# A nanobody against an MSBL1 RNA-binding protein

An arginine extends from a strand of the target, just ahead of a loop tipped with valine and leucine. The target is an RNA-binding protein from candidate division MSBL1, possibly a single domain of it, and the binder is a nanobody. All structures and binding changes here are computed predictions, not laboratory observations.

Target sequence: MEQMCELDVFIDGEKVFERAIRLRRDKDKIIVRSVLGNKKTLSDVEFDELDIPSEKLTLTKRGR

Starting nanobody: QVQLVESGGGSVQAGGSLRLSCAASGTVDKIDWVGWFRQAPGKEREGVAALFPKRPRKYYADSVKGRFTVSLDNAKNTVYLQMNSLKPEDTALYYCAATEGEAGDPDEDTDPDYWGQGTQVTVSA

Predicted structure:
């Protein structure tokens, strides 16, 4: 039985969201949604790394 | 269009059980995700259980894992939430929600497409 990949989301080393299965970019925002339907909007961030084996998505805060 | 109607809420003492129902009607063919949310007064709405109608795996929040069971009866187009070993902190207004598949409109706020009106669950100590 296939298990869905559920990502932990980090900004600058700090976990800010769990169990993400969808990420959508909307201009300067990234919207994440979990397998349970929870949502969080992440502002002023940029993509850094997606590591599938560790199920980790890393973002970095844009500038100061 | 899809309509969702919850039922089965009520008052119970801690340790008790309730079963919520979410009956779906209308054009349910395109629903690819169904979930249960709850919202207590003064708190943000949180997802508690979910399933994808065409997949066998079910998903739960850590706070309800082992106590709640979500299931689907395709013949009745109804999703259930069996809630066992209820605690006072489970007190909330419970909603079911559903999302259509990938062919739908861009969802600018990414919320589920359809929501029920909610059913109250109250667990007394």
């Amino acid at each position: 039985m296939e298990q869905m990949c559920e990502l932990d989301v980090f900004i600058d080393g700090e976990k800010v969201f769990e169990r993400a299965i969808r990420l959508r970019r909307d201009k300067d925002k990234i919207i994440v949604r979990s397998v349970l339907g929870n949502k969080k909007t992440l502002s002023d961030v940029e993509f850094d790394e997606l590591d599938i084996p560790s199920e980790k998505l890393t973002l970095t805060k844009r500038g100061r | 269009q899809v309509q969702l109607v919850e039922s089965g809420g009520g008052s119970v003492q801690a340790g008790g059980s309730l079963r919520l129902s979410c009956a779906a009607s209308g054009t349910v063919d395109k629903i690819d995700w169904v979930g249960w949310f709850r919202q207590a007064p003064g708190k943000e709405r949180e997802g508690v259980a979910a399933l994808f109608p065409k997949r066998p795996r079910k998903y739960y929040a850590d706070s309800v894992k082992g106590r709640f069971t979500v299931s689907l009866d395709n013949a009745k187009n109804t999703v259930y939430l069996q809630m066992n070993s209820l605690k006072p902190e489970d007190t909330a207004l419970y909603y079911c929600a559903a999302t259509e598949g990938e062919a739908g409109d861009p969802d600018e706020d990414t919320d589920p497409d359809y929501w029920g009106q909610g059913t109250q669950v109250t667990v007394s100590a």

Numbering runs sequentially along each chain, without an antibody scheme. Each variant is compared with the parent, the best design at that point.

## Around the target's Val35 loop

Would Trp33Tyr, in CDR1, be a step backward for this binder? Yes, predicted binding worsens. The binder's Trp33 hydrogen-bonds to the backbone of the target's Val35 and lies against Leu36 and Gly37. With tyrosine, no reliable pose emerges; its smaller ring and differently placed donor may be unable to do both jobs.

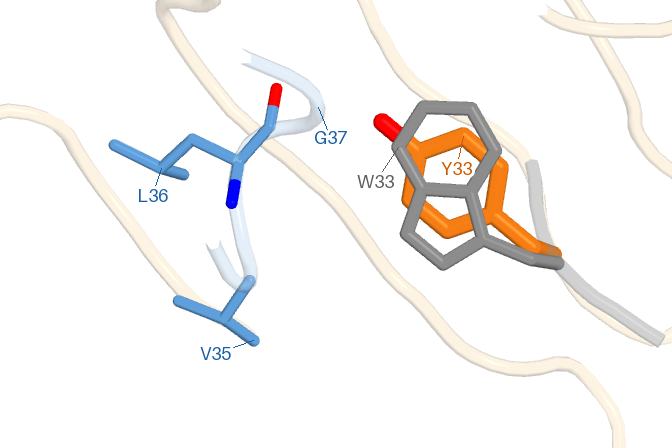
Trp33Tyr beside the target's Val35, Leu36 and Gly37, with the old side chain gray, the new one orange and target residues blue. In every panel, a dashed line is a polar contact in that particular model; only those that persist from model to model count as bonds in the text.

By the best estimate, does Tyr59Trp strengthen, weaken or preserve binding? It weakens it greatly, by this estimate. The binder's Tyr59, in CDR2, rests on the target's Val35. The variant cannot be placed with confidence, perhaps because a double ring is too bulky here.

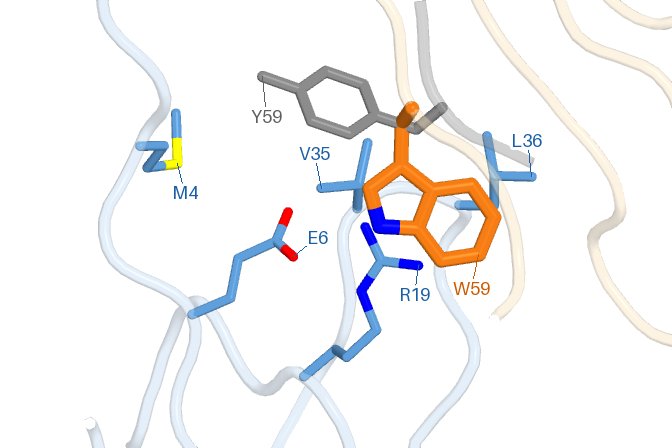
Tyr59Trp near the target's Met4, Val35 and Leu36.

## CDR2, CDR3 and the target's Arg33

Does Glu102Asp + Asp107Phe + Thr110Phe reduce predicted binding? Yes, sharply. All three sit in CDR3, where only Thr110 has steady contacts, hydrogen-bonding to the target's Arg33 through backbone and side chain. The variant's pose is uncertain, and no single replacement can be blamed.

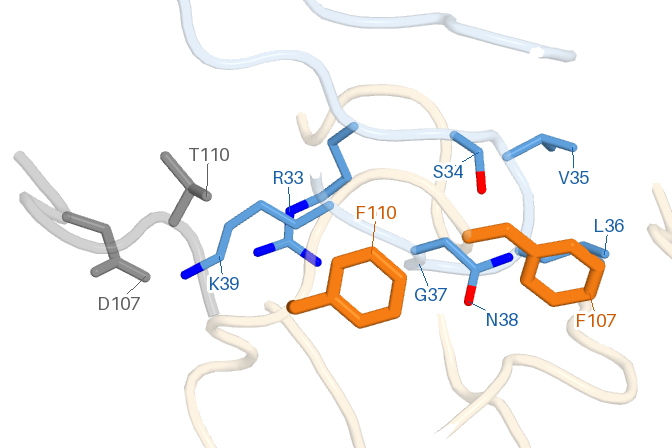
Thr110Phe and Asp107Phe, overlaid on the parent's pose, by the target's Arg33 to Lys39.

Does Phe52Leu + Glu102Asp + Thr110Ile reduce the binder's affinity? Yes, computed affinity seems to fall steeply, and no dependable pose remains. The binder gives up the CDR2 ring that covers the target's Met4 and Val35, along with the hydroxyl that bonds to Arg33. Either loss could matter, as could the shorter acid at 102.

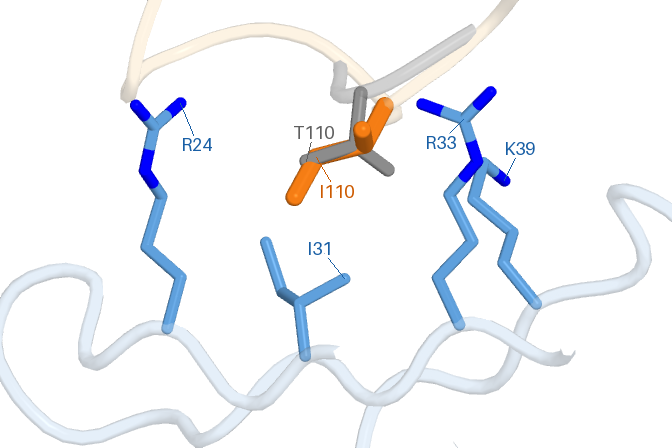
Thr110Ile near the target's Ile31, Arg33 and Lys39.

True or false: Tyr59Trp + Asp109Gly + Thr110Ala strengthens binding. False; predicted binding gets much weaker, with no settled pose. The binder's Asp109 only grazes the target's Arg33 and Lys39, and alanine lacks Thr110's hydroxyl. Since the tryptophan is damaging alone, this says little about the CDR3 replacements.

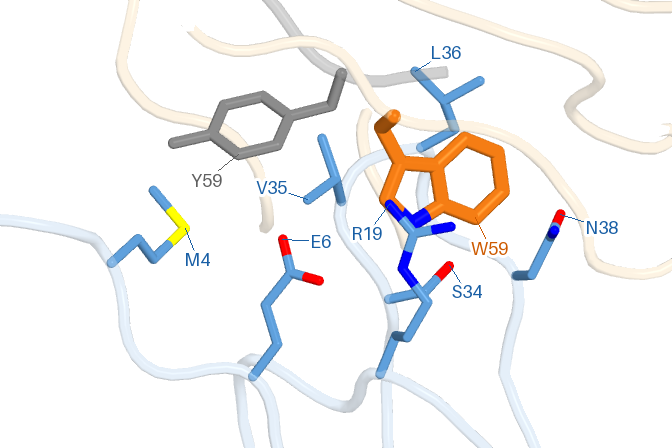
Tyr59Trp near the target's Val35, Leu36 and Asn38.

Is Arg57Pro + Tyr59Asp + Thr110Ser likely to strengthen binding? No, it is predicted to weaken it severely, and the arrangement becomes unclear. In the parent, CDR2's Arg57 leans on the target's Gln3. Proline may distort that loop, and aspartate puts a charge where a ring met the target's Val35, though the effects cannot be separated.

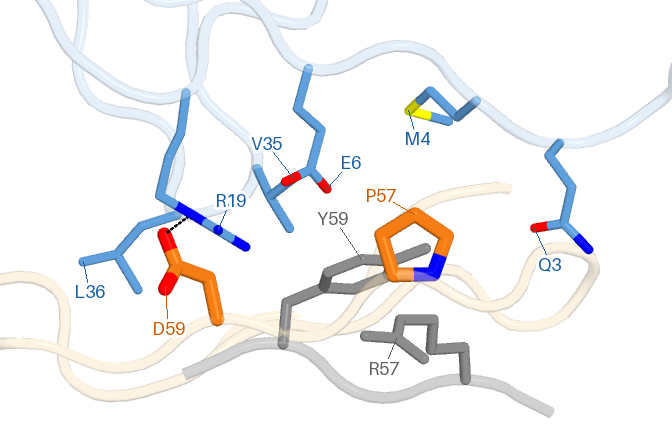
Tyr59Asp and Arg57Pro near the target's Gln3, Met4 and Val35.

Would Tyr59Phe be a step backward? No, in the prediction it is more like standing still. The ring keeps the target's Val35 and adds Met4, while the binder's Arg57 loses Gln3. The tyrosine hydroxyl appears dispensable, and the parent stays.

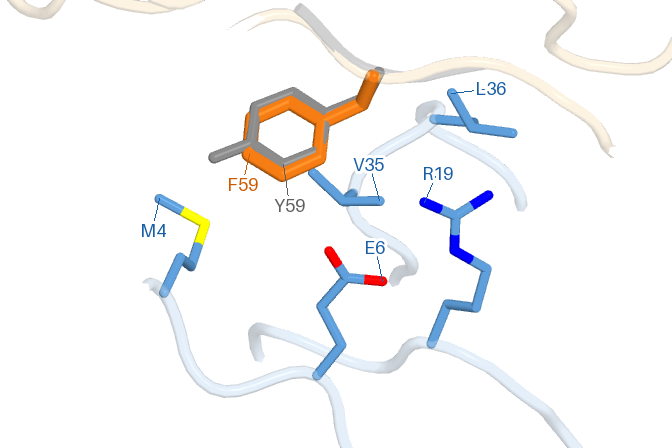
Tyr59Phe beside the target's Met4 and Val35.

What is the best estimate for Tyr59Trp + Glu102Gln + Asp111Asn: stronger, weaker or preserved binding? Far weaker, by this estimate, with no trustworthy pose. Asparagine removes the charge through which the binder's Asp111 pairs with the target's Arg33 and Lys39, but the tryptophan alone could account for the drop.

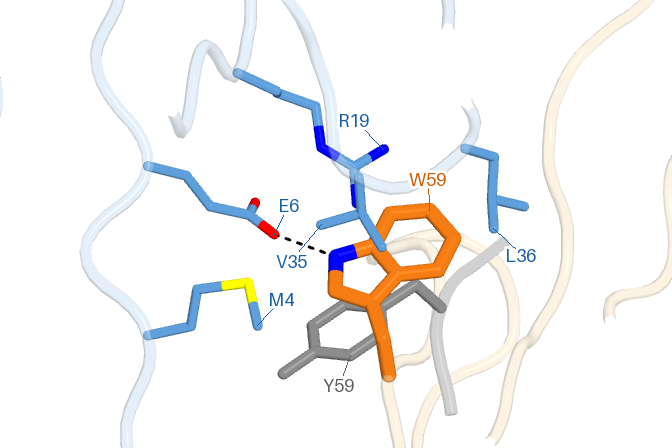
Tyr59Trp near the target's Glu6, Arg19 and Val35.

Does Thr110Gln reduce binding? No, predicted binding holds. The side-chain hydrogen bond to the target's Arg33 disappears while the backbone bond survives, suggesting that the threonine hydroxyl contributes little.

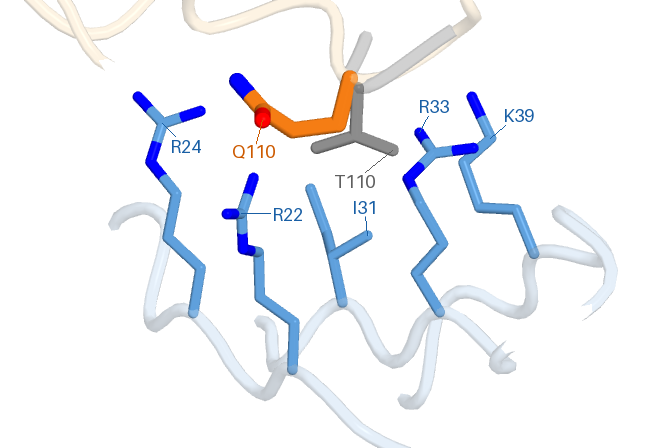
Thr110Gln near the target's Arg24, Ile31 and Arg33.

Does Arg55His + Arg57Tyr + Asp109Glu reduce affinity? Yes, modelled affinity seems to drop a long way, leaving the pose in doubt. The binder's Arg55 brushes the target's Met4, and Arg57 meets Gln3. Losing two positive charges near the target's Glu2 and Glu6 may hurt, though these light contacts do not explain so large a fall.

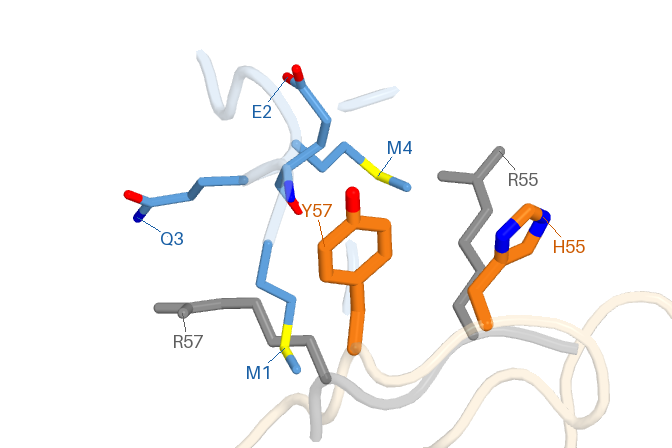
Arg57Tyr and Arg55His, overlaid on the parent's pose, by the target's Met1 to Met4.

True or false: Asp109Ser + Thr110Asn + Asp111Ser strengthens binding. False; predicted binding is essentially unchanged. The binder's Ser109 makes no steady contact, Asn110 rests against the target's Lys39, and Ser111 against Arg33. These positions lose their hydrogen bonds and salt bridges at no evident net cost, perhaps because water competes for such exposed interactions.

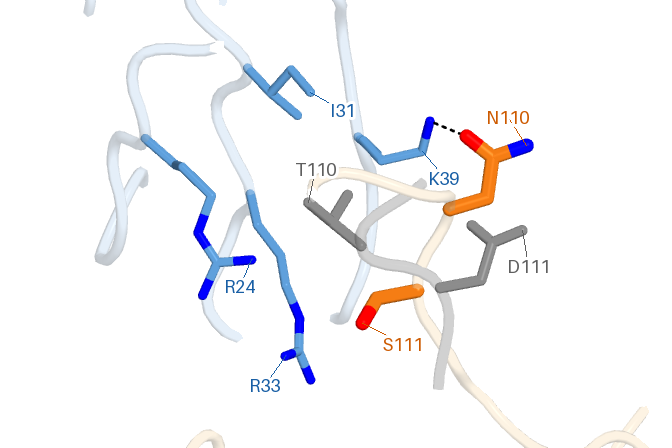
Thr110Asn and Asp111Ser near the target's Arg33 and Lys39.

## Both sides of the interface

Is Trp33Arg + Arg57Met + Tyr59Trp likely to strengthen binding? No, the prediction is that it weakens it, and no convincing pose appears. Both binder rings that meet the target's Val35 are altered, as is the residue facing Gln3. Arginine seems a poor cover for the target's Leu36, but its own effect is not isolated.

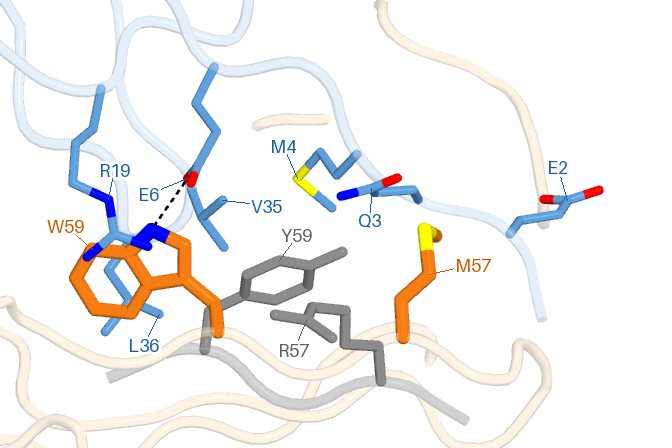
Tyr59Trp and Arg57Met near the target's Gln3, Met4 and Val35.

Would Thr99Glu + Glu102Lys + Thr110Ser be a step backward? No, it is a large predicted step forward, and this variant becomes the parent. The binder's Thr99 has no steady contact, whereas Glu99 forms salt bridges with the target's Arg22 and Arg33. Lys102 stays clear of the target, and Ser110 keeps only the backbone bond to Arg33. An acid between two arginines is a plausible source of the gain, but the credit belongs to the set.

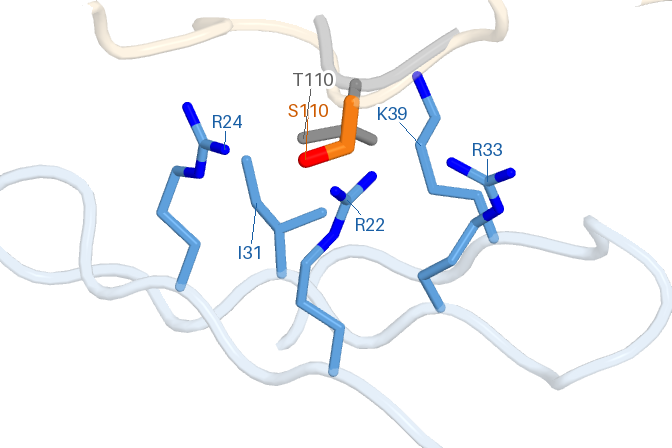
Thr110Ser near the target's Arg22, Arg24 and Arg33.

By the best estimate, does Lys102Asp strengthen, weaken or preserve binding? It weakens it, by this estimate. Neither binder residue steadily touches the target, so contacts do not explain the result. Lysine might help indirectly, by offsetting the many acids in CDR3.

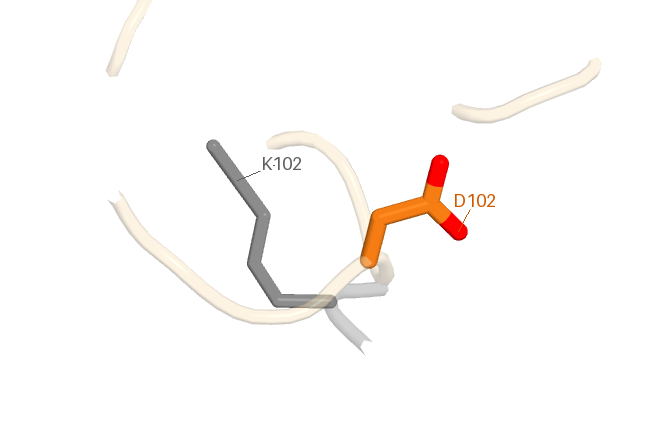
Lys102Asp, with no target residue close enough to be drawn.

Does Tyr59His reduce binding? No, computed binding holds, and the parent is kept. Here the binder's Tyr59 touches the target's Glu6 and Val35, while histidine retains only Val35. As with phenylalanine, a single ring seems sufficient.

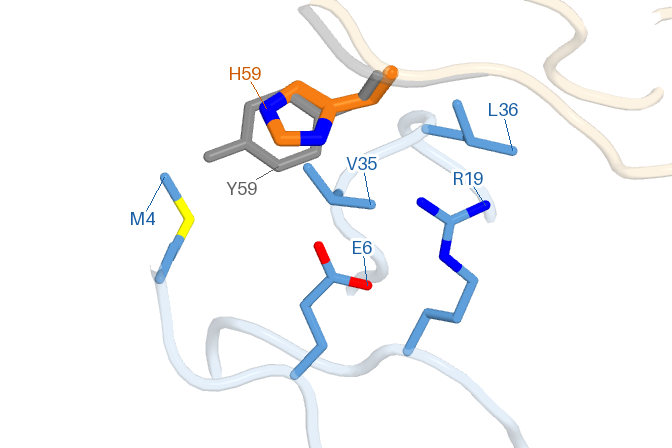
Tyr59His near the target's Glu6 and Val35.

Does Pro112Ala, in CDR3, reduce affinity? Yes, predicted affinity seems to decrease. The binder's proline only skims the target's Arg33, and alanine has no steady contact, but other residues shift. The binder's Glu99 trades the target's Arg22 for Lys39, Asp111 loses Lys39, Phe52 loses Val35, and Trp33 gains contact with Arg33. Proline's rigidity may be holding CDR3 in register.

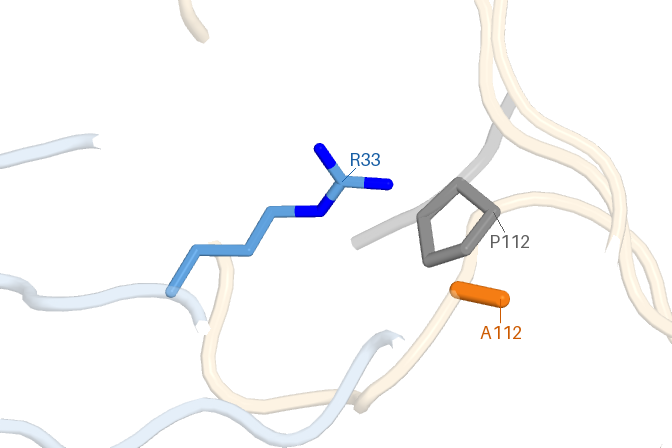
Pro112Ala beside the target's Arg33.

True or false: Ser110Phe strengthens binding. True, predicted binding improves, and the replacement is kept. Serine offers only a backbone hydrogen bond to the target's Arg33. Phenylalanine preserves it and also nestles against Arg22, Leu23, Arg24, Ile31, Arg33 and Lys39. The long stems of arginine and lysine, together with isoleucine, plausibly make a good bed for a ring. The earlier poor result with Phe110 may therefore reflect its companion replacements or its different parent.

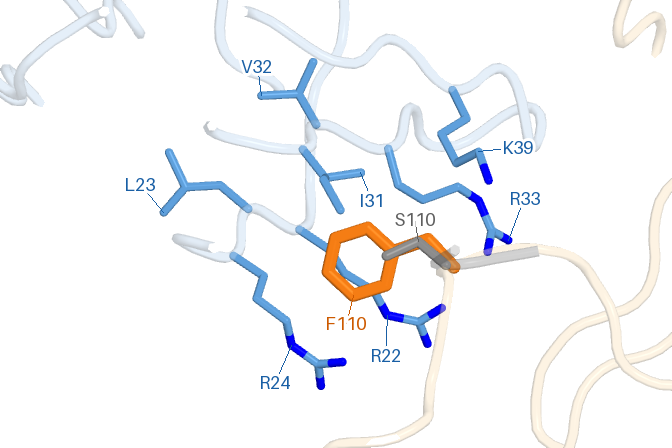
Ser110Phe among the target's Arg22, Leu23, Arg24, Ile31, Arg33 and Lys39.

## The whole interface

The best design carries Thr99Glu + Glu102Lys + Thr110Phe. It is predicted to bind far better than the starting nanobody, with moderate confidence in its interface.

Final sequence: QVQLVESGGGSVQAGGSLRLSCAASGTVDKIDWVGWFRQAPGKEREGVAALFPKRPRKYYADSVKGRFTVSLDNAKNTVYLQMNSLKPEDTALYYCAAEEGKAGDPDEDFDPDYWGQGTQVTVSA

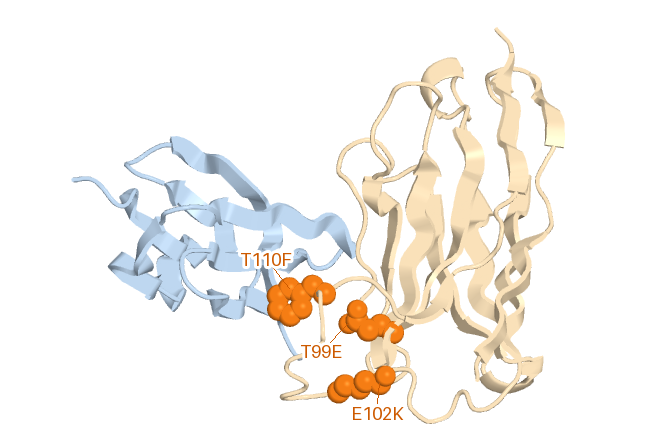
The final complex, target pale blue and binder pale orange, with side chains that differ from the start as orange spheres.

At the target's Val35 loop, the predictions favor keeping the binder's aromatic cover: tryptophan at 33, a single ring at 59 (tyrosine, phenylalanine or histidine), and probably phenylalanine at 52, which is changed only in combination. Backbone hydrogen bonds from the binder's Gly47 and Tyr60 to the target's Asn38 and Arg19 support this side.

On the target's basic strands, they favor an acid at binder position 99, reaching Arg22 and Arg33, and a phenylalanine at 110 that packs widely while its backbone bonds to Arg33. Lysine at 102 and proline at 112 appear to help indirectly. The replacements to avoid, by these predictions, are tyrosine at 33, tryptophan at 59, aspartate at 102 and alanine at 112.